The target is a DUF4440 domain-containing protein from Roseobacteraceae.

Target sequence: MRVFALLLALVFPLTAQAQTNDTSNPIIARMAALVDAYNAQDLQAIGAIYHPEAALFAPGEAAILGREAIMQHYADAIAAGATEVQFRTFDIRPSEIMAVEIGETVVQVSGTGVVTRYMHVWEVDGDQILLTRDMYHVLGTQ

Starting minibinder sequence: MNFKDYFEEKLEEAEENGVDPKKIEFLRELYERFVEDEDEESVKQFKDMFKFLLEKDFGYEIDD

A model of the two together, with the target as the first chain:
């Protein structure tokens, strides 16, 4: 049994819309763990979500390479007042080697909600599900 | 060159150079799911991630 097939077999059935944020889906559970770590300002827990050689493609920046640089990016965002993140996963497409996850966040920045769209590439390696390529861009404010 | 022509060209080149068809299929799935909001910044970010996947993860160097 392939790892993705095994992980999907652990997801309890719900309606299609309930399942996009259902943390019994292992990809959604990993995204929820990242958001929880961010909201706790726990940089070590944030770093543990990412593959050691992960790359982050943030707006207006060169690619941010490696877990440690990505942790610093999050530390800088927190210091700049980007707190309280909520998310919603729209789509997950597994393949034999990787999965793409697409969703949106709302990040509170000094009382303004900044809406982002993200595309995450997750790699499954044994029992580990690690975020390897992370892209996001700003859609606007609310 | 529009972004679909660019990605299709690079996928064809990669396939001609022996990149695993399953990896080509994944990259095709990825670009088909990209939501382009006509912002030059979001297209640039996707190009950068796509190149990174193809070059570092799948072993095909892009000549731009």
């Amino acid at each position: 049994m392939r790892v993705f097939a095994l992980l999907l077999a652990l997801v309890f059935p719900l309606t299609a819309q309930a399942q996009t944020n259902d943390t019994s889906n292992p990809i959604i559970a990993r995204m929820a763990a990242l958001v929880d770590a961010y909201n706790a300002q726990d940089l070590q827990a944030i770093g543990a979500i990412y593959h050691p050689e992960a790359a982050l493609f943030a707006p207006g920046e060169a690619a941010i390479l490696g877990r440690e640089a990505i942790m610093q990016h999050y530390a800088d965002a927190i210091a700049a007042g980007a707190t309280e993140v909520q998310f919603r996963t729209f789509d997950i497409r597994p393949s034999e080697i990787m999965a793409v996850e697409i969703g949106e966040t709302v990040v509170q920045v000094s009382g303004t909600g900044v809406v982002t769209r993200y595309m995450h590439v997750w790699e499954v390696d044994g029992d580990q599900i690690l975020l390897t390529r992370d892209m996001y861009h700003v859609l606007g404010t609310q | 060159m529009n972004f679909k022509d660019y990605f299709e060209e690079k996928l064809e080149e990669a396939e001609e150079n022996g990149v695993d068809p399953k990896k080509i299929e994944f990259l095709r799935e990825l670009y088909e799911r990209f939501v382009e909001d006509e912002d030059e910044e979001s297209v640039k970010q996707f190009k950068d991630m796509f190149k990174f996947l193809l070059e570092k993860d799948f072993g095909y160097e892009i000549d731009d």

All structures and effects on binding described here are computed predictions, not laboratory measurements.

## Round 1

Does K22P/L53D/F58L give the target a stronger partner than the starting binder?

Result: No, a far weaker one is predicted. The binder docks differently. Its K22 salt bridge to target E96 is gone, as is its F58 contact with target M98. Binder L53 lies against target M98, V121 and R133, whereas D53 pairs with target R117. Proline in a helix and charge at a greasy site could both contribute. The starting binder remains the working design.

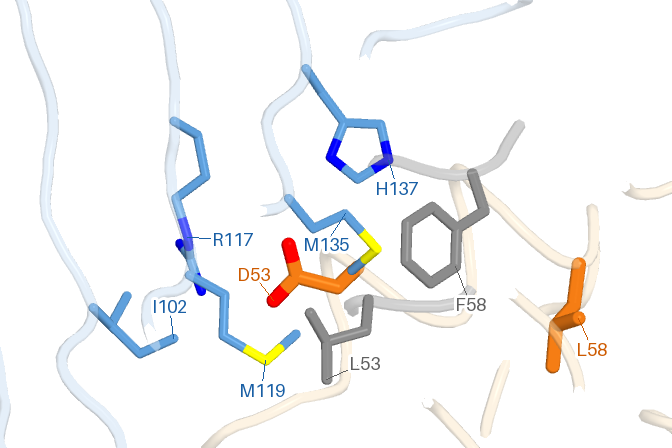
L53D/F58L near target R117, M119 and M135, with the old binder laid onto the new pose, old side chains gray, new ones orange and target residues blue. Dashes in these pictures mark polar contacts in a single prediction; the text counts only contacts that most of the models share.

## Round 2

What happens to binding in the F34Q/M49W/D57E variant?

Result: It likely drops sharply, and the binder cannot be placed reliably. In the working design, F34 touches target M135, M49 sits among target F57, M119, R133 and M135, and D57 pairs with target R133. Tryptophan may be too large here, but its effect cannot be separated from the other substitutions.

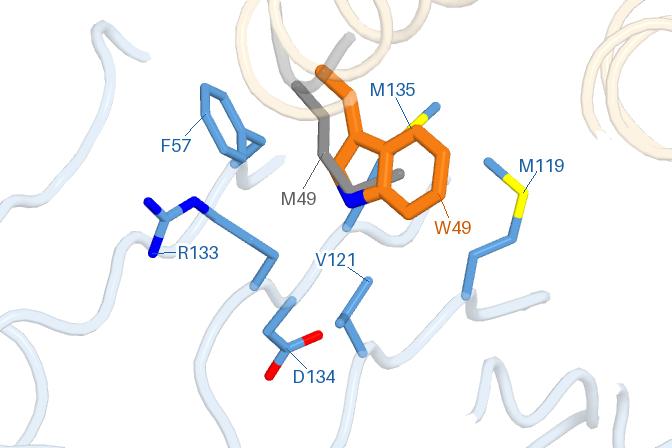
M49W with target F57, M119, R133 and M135.

## Round 3

Might the D37E/F52Y variant be expected to bind more poorly?

Result: No; predicted binding is similar. Binder E37 keeps the hydrogen bond to target H137, and Y52 covers target A55, F57, L65 and R133 just as phenylalanine does. These conservative substitutions seem tolerated but are not carried forward.

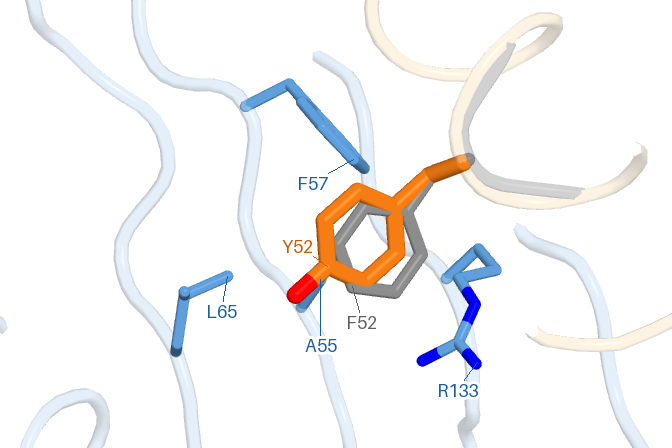
F52Y with target A55, F57, L65 and R133.

## Round 4

Is R33D/V35Q/M49Y affinity-enhancing, affinity-reducing or neutral?

Result: Affinity-reducing, by prediction. Reversing the charge at binder position 33 swaps a salt bridge with target D91 for one with R93, leaving the new acid close to D91. Binder Y49 adds hydrogen bonds to the backbone of target M119 and R133, while position 35 loses a glancing contact with target R117. Other binder residues lose contacts with target P59, V121 and M135, which may outweigh the new bonds.

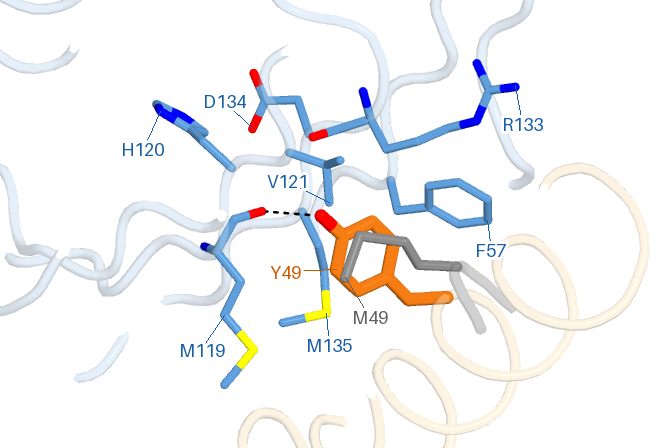
M49Y with target F57, M119, R133, D134 and M135.

## Round 5

Does K22H/F26V/S42L make a stronger partner than the working design?

Result: No, a much weaker one is predicted. Binder F26 spans target M98, A99 and V121, but the smaller valine reaches only M98. Binder H22 loses the salt bridge to target E96, while L42 still touches target H137. A looser hold by the binder's second helix is a plausible cause.

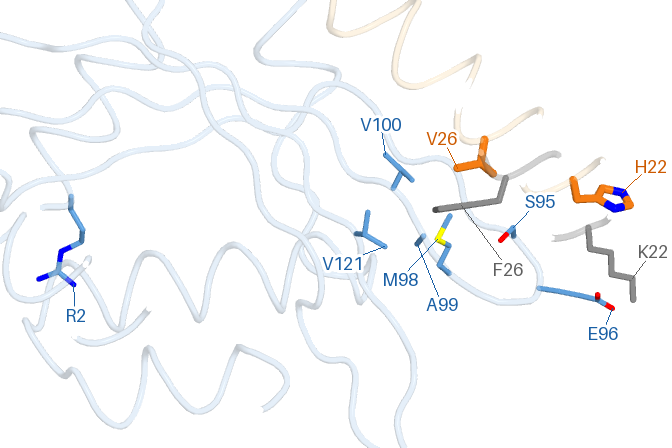
F26V/K22H with target E96, M98, A99 and V121.

## Round 6

How does binding respond to K22Y/S42N?

Result: It likely falls steeply. Binder Y22 loses lysine's pairing with target E96, while N42 stays against target H137. Binder F46 and M49 also lose contact with target M119 and R133, respectively. Lysine may matter at position 22, though it is not changed alone.

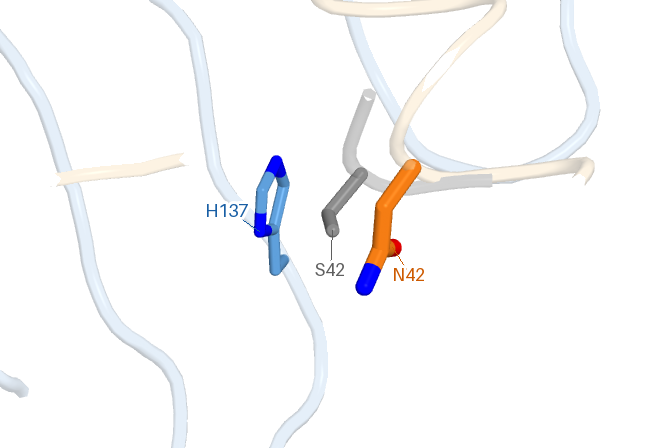
S42N with target H137.

## Round 7

Should poorer binding be expected from L30V/D48A?

Result: No; better binding is predicted. Both smaller side chains keep their partners: binder V30 meets target V100 and M119, and A48 meets target F57. Binder E29 gains a salt bridge to target R93. Alanine favors helices and may suit an aromatic neighbor better than aspartate does, but either substitution could be responsible. This variant becomes the working design.

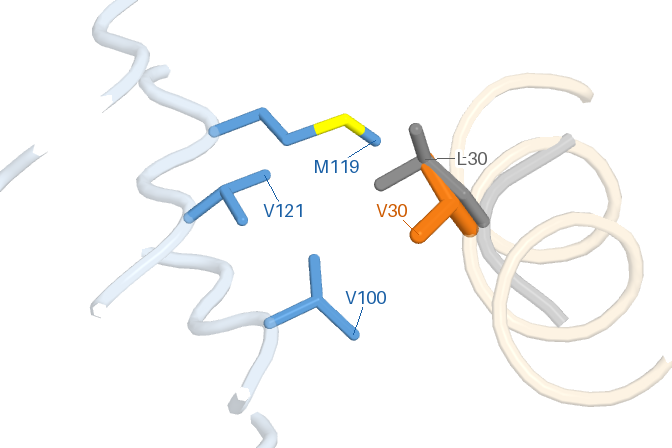
L30V with target V100, M119 and V121.

## Round 8

Does E38M/M49F count as affinity-enhancing, affinity-reducing or neutral?

Result: Strongly affinity-reducing, as modelled. Binder position 38, previously without a steady partner, now touches target H137, and F49 keeps methionine's neighbors. However, binder F26 loses target A99 and V121, and D37 no longer rests on target H137. The pair may shift how the second helix sits.

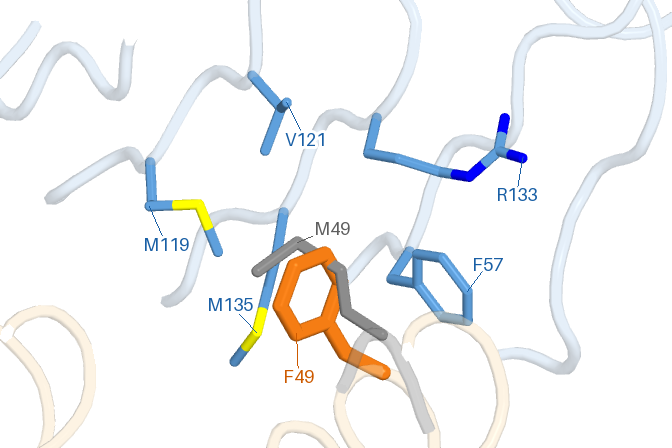
M49F with target F57, M119, R133 and M135.

## Round 9

Does the target gain a stronger partner with E38M/D39S/Q45L?

Result: No, a far weaker one is expected. Binder Q45 hydrogen-bonds to the backbone of target F57, A58 and Y136. Leucine lies against target A58, P59, M135 and H137, but its side chain cannot form those bonds, which may explain the drop. Neither M38 nor S39 in the binder's loop holds a steady contact.

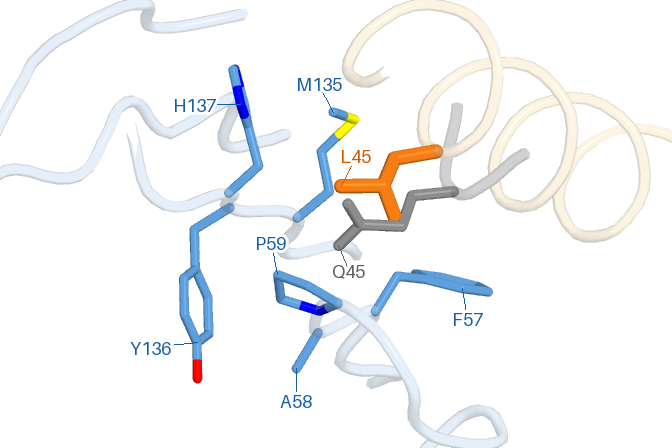
Q45L with target F57, A58, P59 and Y136.

## Round 10

What happens to binding with Q45V/M49W?

Result: It likely goes down a long way. Binder V45 touches target F57, P59 and M135 without glutamine's hydrogen bonds, and W49 lacks methionine's contact with target R133. Farther away, binder K22 loses its salt bridge and F26 some of its packing, suggesting a disturbance across the interface.

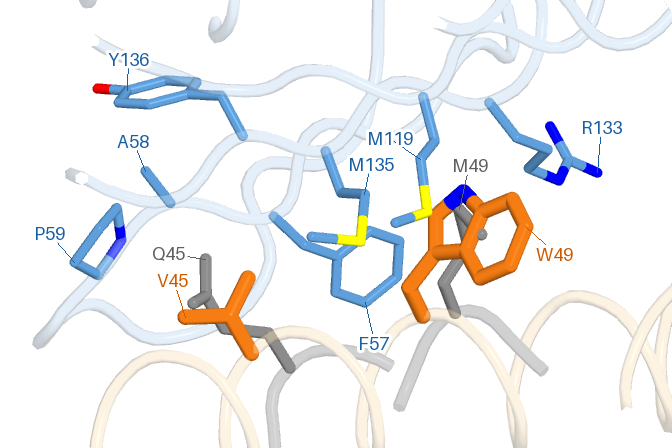
Q45V/M49W with target F57, P59, M119, R133 and M135.

## Round 11

Might F26Y/E29D/M49L bind the target more poorly?

Result: Yes, much poorer binding is expected, with no dependable bound arrangement. Tyrosine adds a hydroxyl where binder F26 nestles against target S95, M98, A99, V100 and V121. Aspartate shortens the acid that pairs with target R93, and leucine introduces branching at binder position 49. Which change matters most is unresolved.

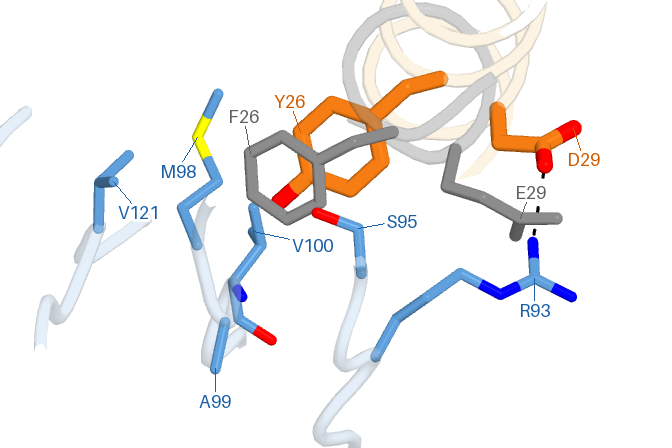
F26Y/E29D with target R93, M98, V100 and V121.

## Round 12

Is L11A/D37G/A48S best classed as affinity-enhancing, affinity-reducing or neutral?

Result: Strongly affinity-reducing in the prediction, and the binder's placement is uncertain. Glycine removes the side chain linking binder position 37 to target R117 and H137, and serine adds polarity beside target F57. Binder L11 has no steady target contact, so trimming it may instead affect the binder's own fold.

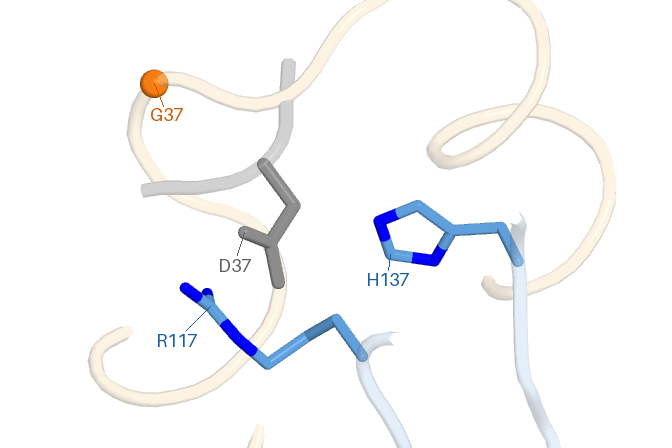
D37G with target R117 and H137, the variant laid onto the earlier design's pose.

## Round 13

Would K22R/F46E/M49V give the target a stronger partner?

Result: No, a far weaker one is predicted, without a trustworthy docking position. In the working design, F46 and M49 both cover target M119 and M135. A charge and a shorter side chain probably suit this greasy patch poorly. Arginine at binder position 22 preserves the charge that pairs with target E96.

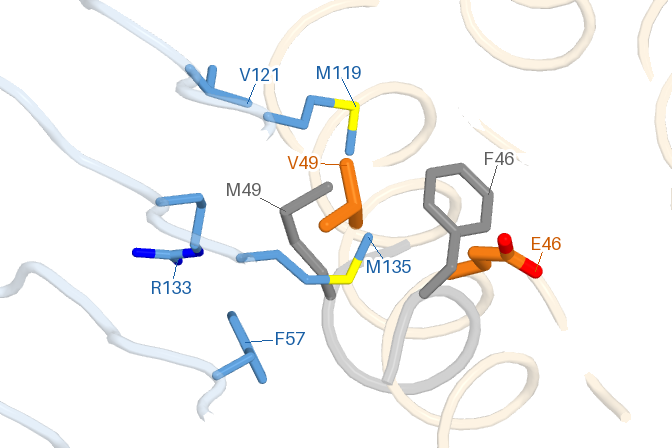
M49V/F46E with target F57, M119, R133 and M135.

## Round 14

What does D37N/D39N/S42P do to binding?

Result: Binding likely goes down. Neutral N37 in the binder loses the salt bridge to target R117 and the contact with H137. Binder position 39 no longer grazes target H137, although P42 still rests against it. The lost charge pairing, or a loop stiffened by proline, could account for the decline.

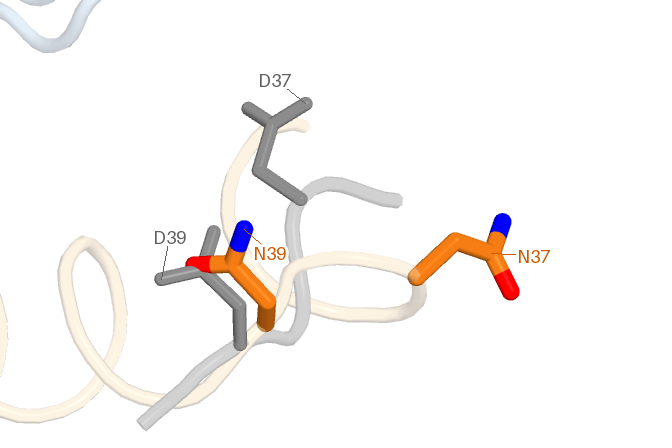
D37N/D39N, with the old binder laid onto the new pose and no target residue close enough to draw.

## Round 15

Is R33K/S42K/L53G expected to bind more poorly?

Result: Yes, far poorer binding is expected, and no convincing complex emerges. Lysine keeps the charge with which binder R33 pairs with target D91, while K42 adds a long, charged side chain where serine meets target H137. Glycine removes the leucine lying against target V121 and R133 and may weaken the binder's third helix.

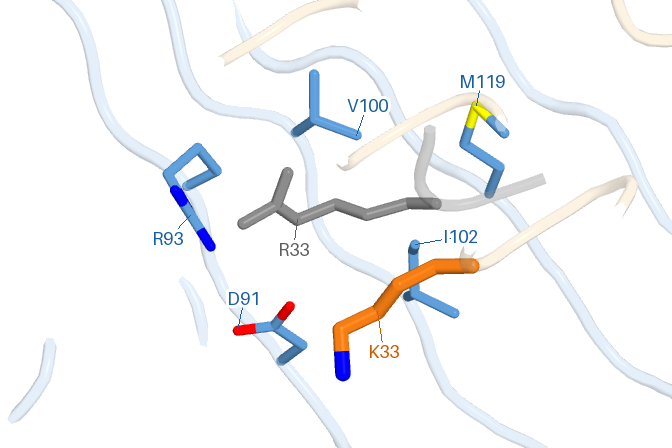
R33K with target D91, R93 and I102.

## Round 16

Does Q45F/M49W/L53W enhance affinity, reduce it or leave it unchanged?

Result: It greatly reduces predicted affinity, leaving the bound position unresolved. Large rings replace the binder's Q45, M49 and L53 along one helix face, which meets target F57, M119, V121, R133 and M135. Crowding and the loss of glutamine's hydrogen bonding are plausible causes.

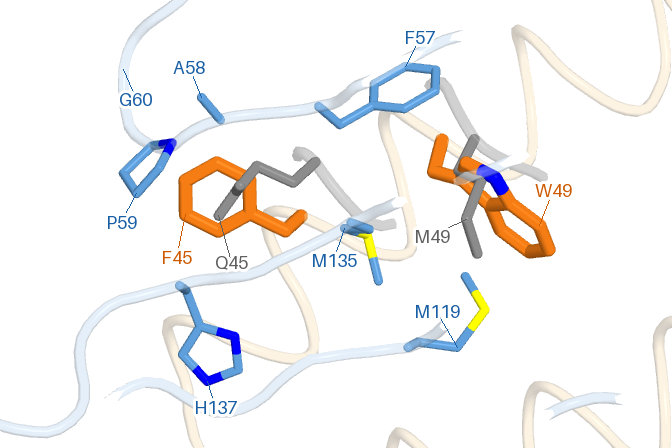
Q45F/M49W with target F57, P59, M119 and M135.

## Round 17

Is V30Q/A48S/E61K a stronger partner than the working design?

Result: No, a much weaker one is predicted. Binder Q30 keeps target M119 but loses V100, and binder F26 slips away from target A99 and V121. Binder S48 still meets target F57, and position 61 has no steady contact before or after. Polar side chains at nonpolar sites may be the problem.

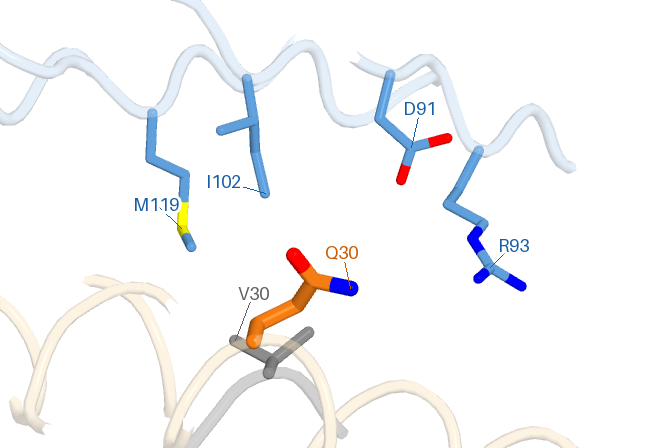
V30Q with target D91, R93, I102 and M119, the old binder laid onto the new pose.

## Round 18

What happens to binding in the R33A/D37Y/D39S variant?

Result: It likely goes up. Binder Y37 gives up aspartate's salt bridge but lies against target F90, D91 and I102, with a hydrogen bond to D91 and a backbone hydrogen bond to target R117. Binder A33 still touches target R93 and I102, shedding both arginine's salt bridge to D91 and its like charge beside R93. Binder S39 has no steady contact. Alanine may make room for the tyrosine, though neither is tested alone. All three substitutions enter the working design.

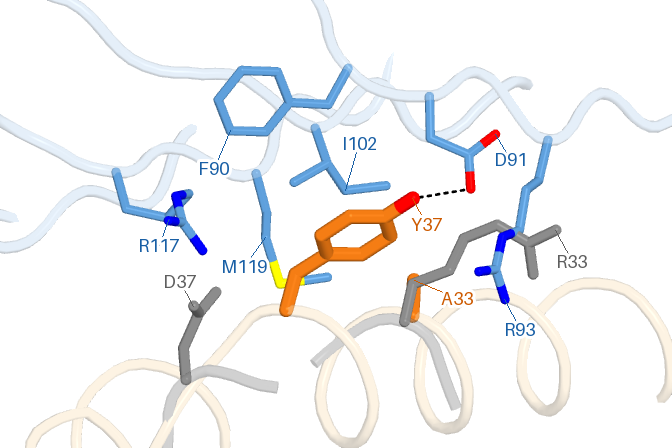
D37Y/R33A with target F90, D91, R93, I102 and R117, the old binder laid onto the new pose.

## Round 19

Might E38M/M49F/L53I be expected to bind more poorly?

Result: No; it is predicted to bind better. Binder E38 touches target M119, M135 and H137, whereas M38 lies along target R117, Y118 and M119. Binder F49 adds target D134 to methionine's contacts, I53 keeps target R133 but loses V121, and S39 gains a backbone hydrogen bond to target H137. These substitutions are kept.

E38M/M49F fares far worse in round 8, so its value appears to depend on context. The difference could come from L53I, the round 18 substitutions, or both.

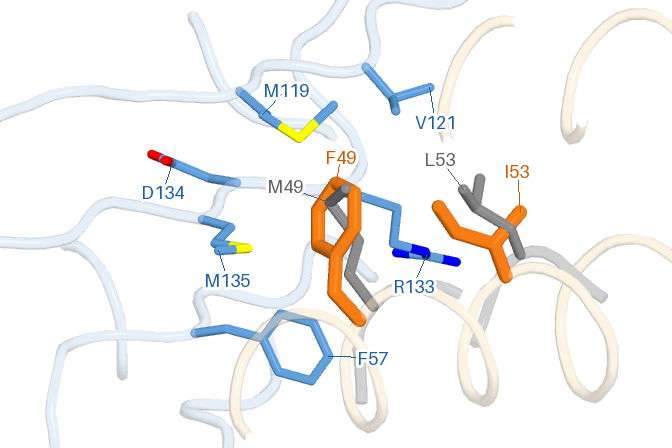
M49F/L53I with target F57, M119, V121, R133 and D134.

## What the predictions favor

The best design is the round 19 variant, predicted to bind far better than the start. It carries L30V/R33A/D37Y/E38M/D39S/D48A/M49F/L53I.

Final sequence: MNFKDYFEEKLEEAEENGVDPKKIEFLREVYEAFVEYMSEESVKQFKAFFKFILEKDFGYEIDD

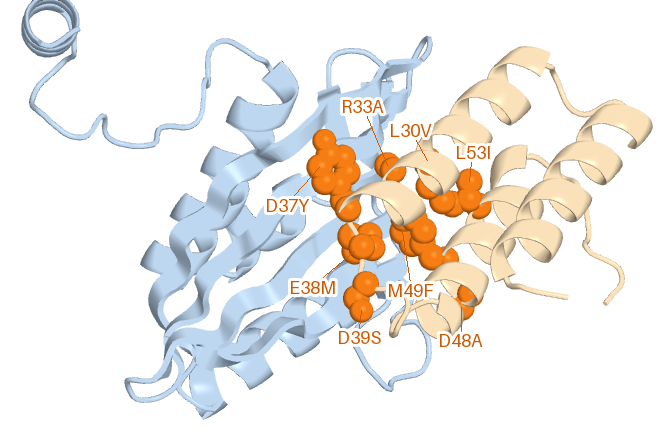
The final complex, with the target pale blue, the binder pale orange and side chains that differ from the start as orange spheres.

The predictions favor nonpolar cover over the target's strands. Binder F26 and F58 meet target M98, binder F34, M38, F46 and F49 gather around target M119, and binder F52 covers target A55, F57 and L65. Position 52 appears to accept tyrosine too. Position 49 suits methionine or, in the final context, phenylalanine, and position 53 suits leucine or isoleucine. Small nonpolar residues are favored at binder positions 30, 33 and 48, alongside a tyrosine at 37 that both packs and hydrogen-bonds.

The favored polar contacts are binder Q45 bonding to the target backbone, E29 and E36 pairing with target R93, D57 pairing with target R133, and K22 lying beside target E96. Serines at binder positions 39 and 42 engage target H137.

The predictions disfavor variants that replace binder K22, F26, S42 or Q45, put tryptophan at 49, add acids at 46 or 53, make 30 or 48 polar again or anew, or place glycine in the contacting helices. Because every round combines substitutions, these preferences describe combinations, and a side chain that fares poorly in one setting may fit once its neighbors change.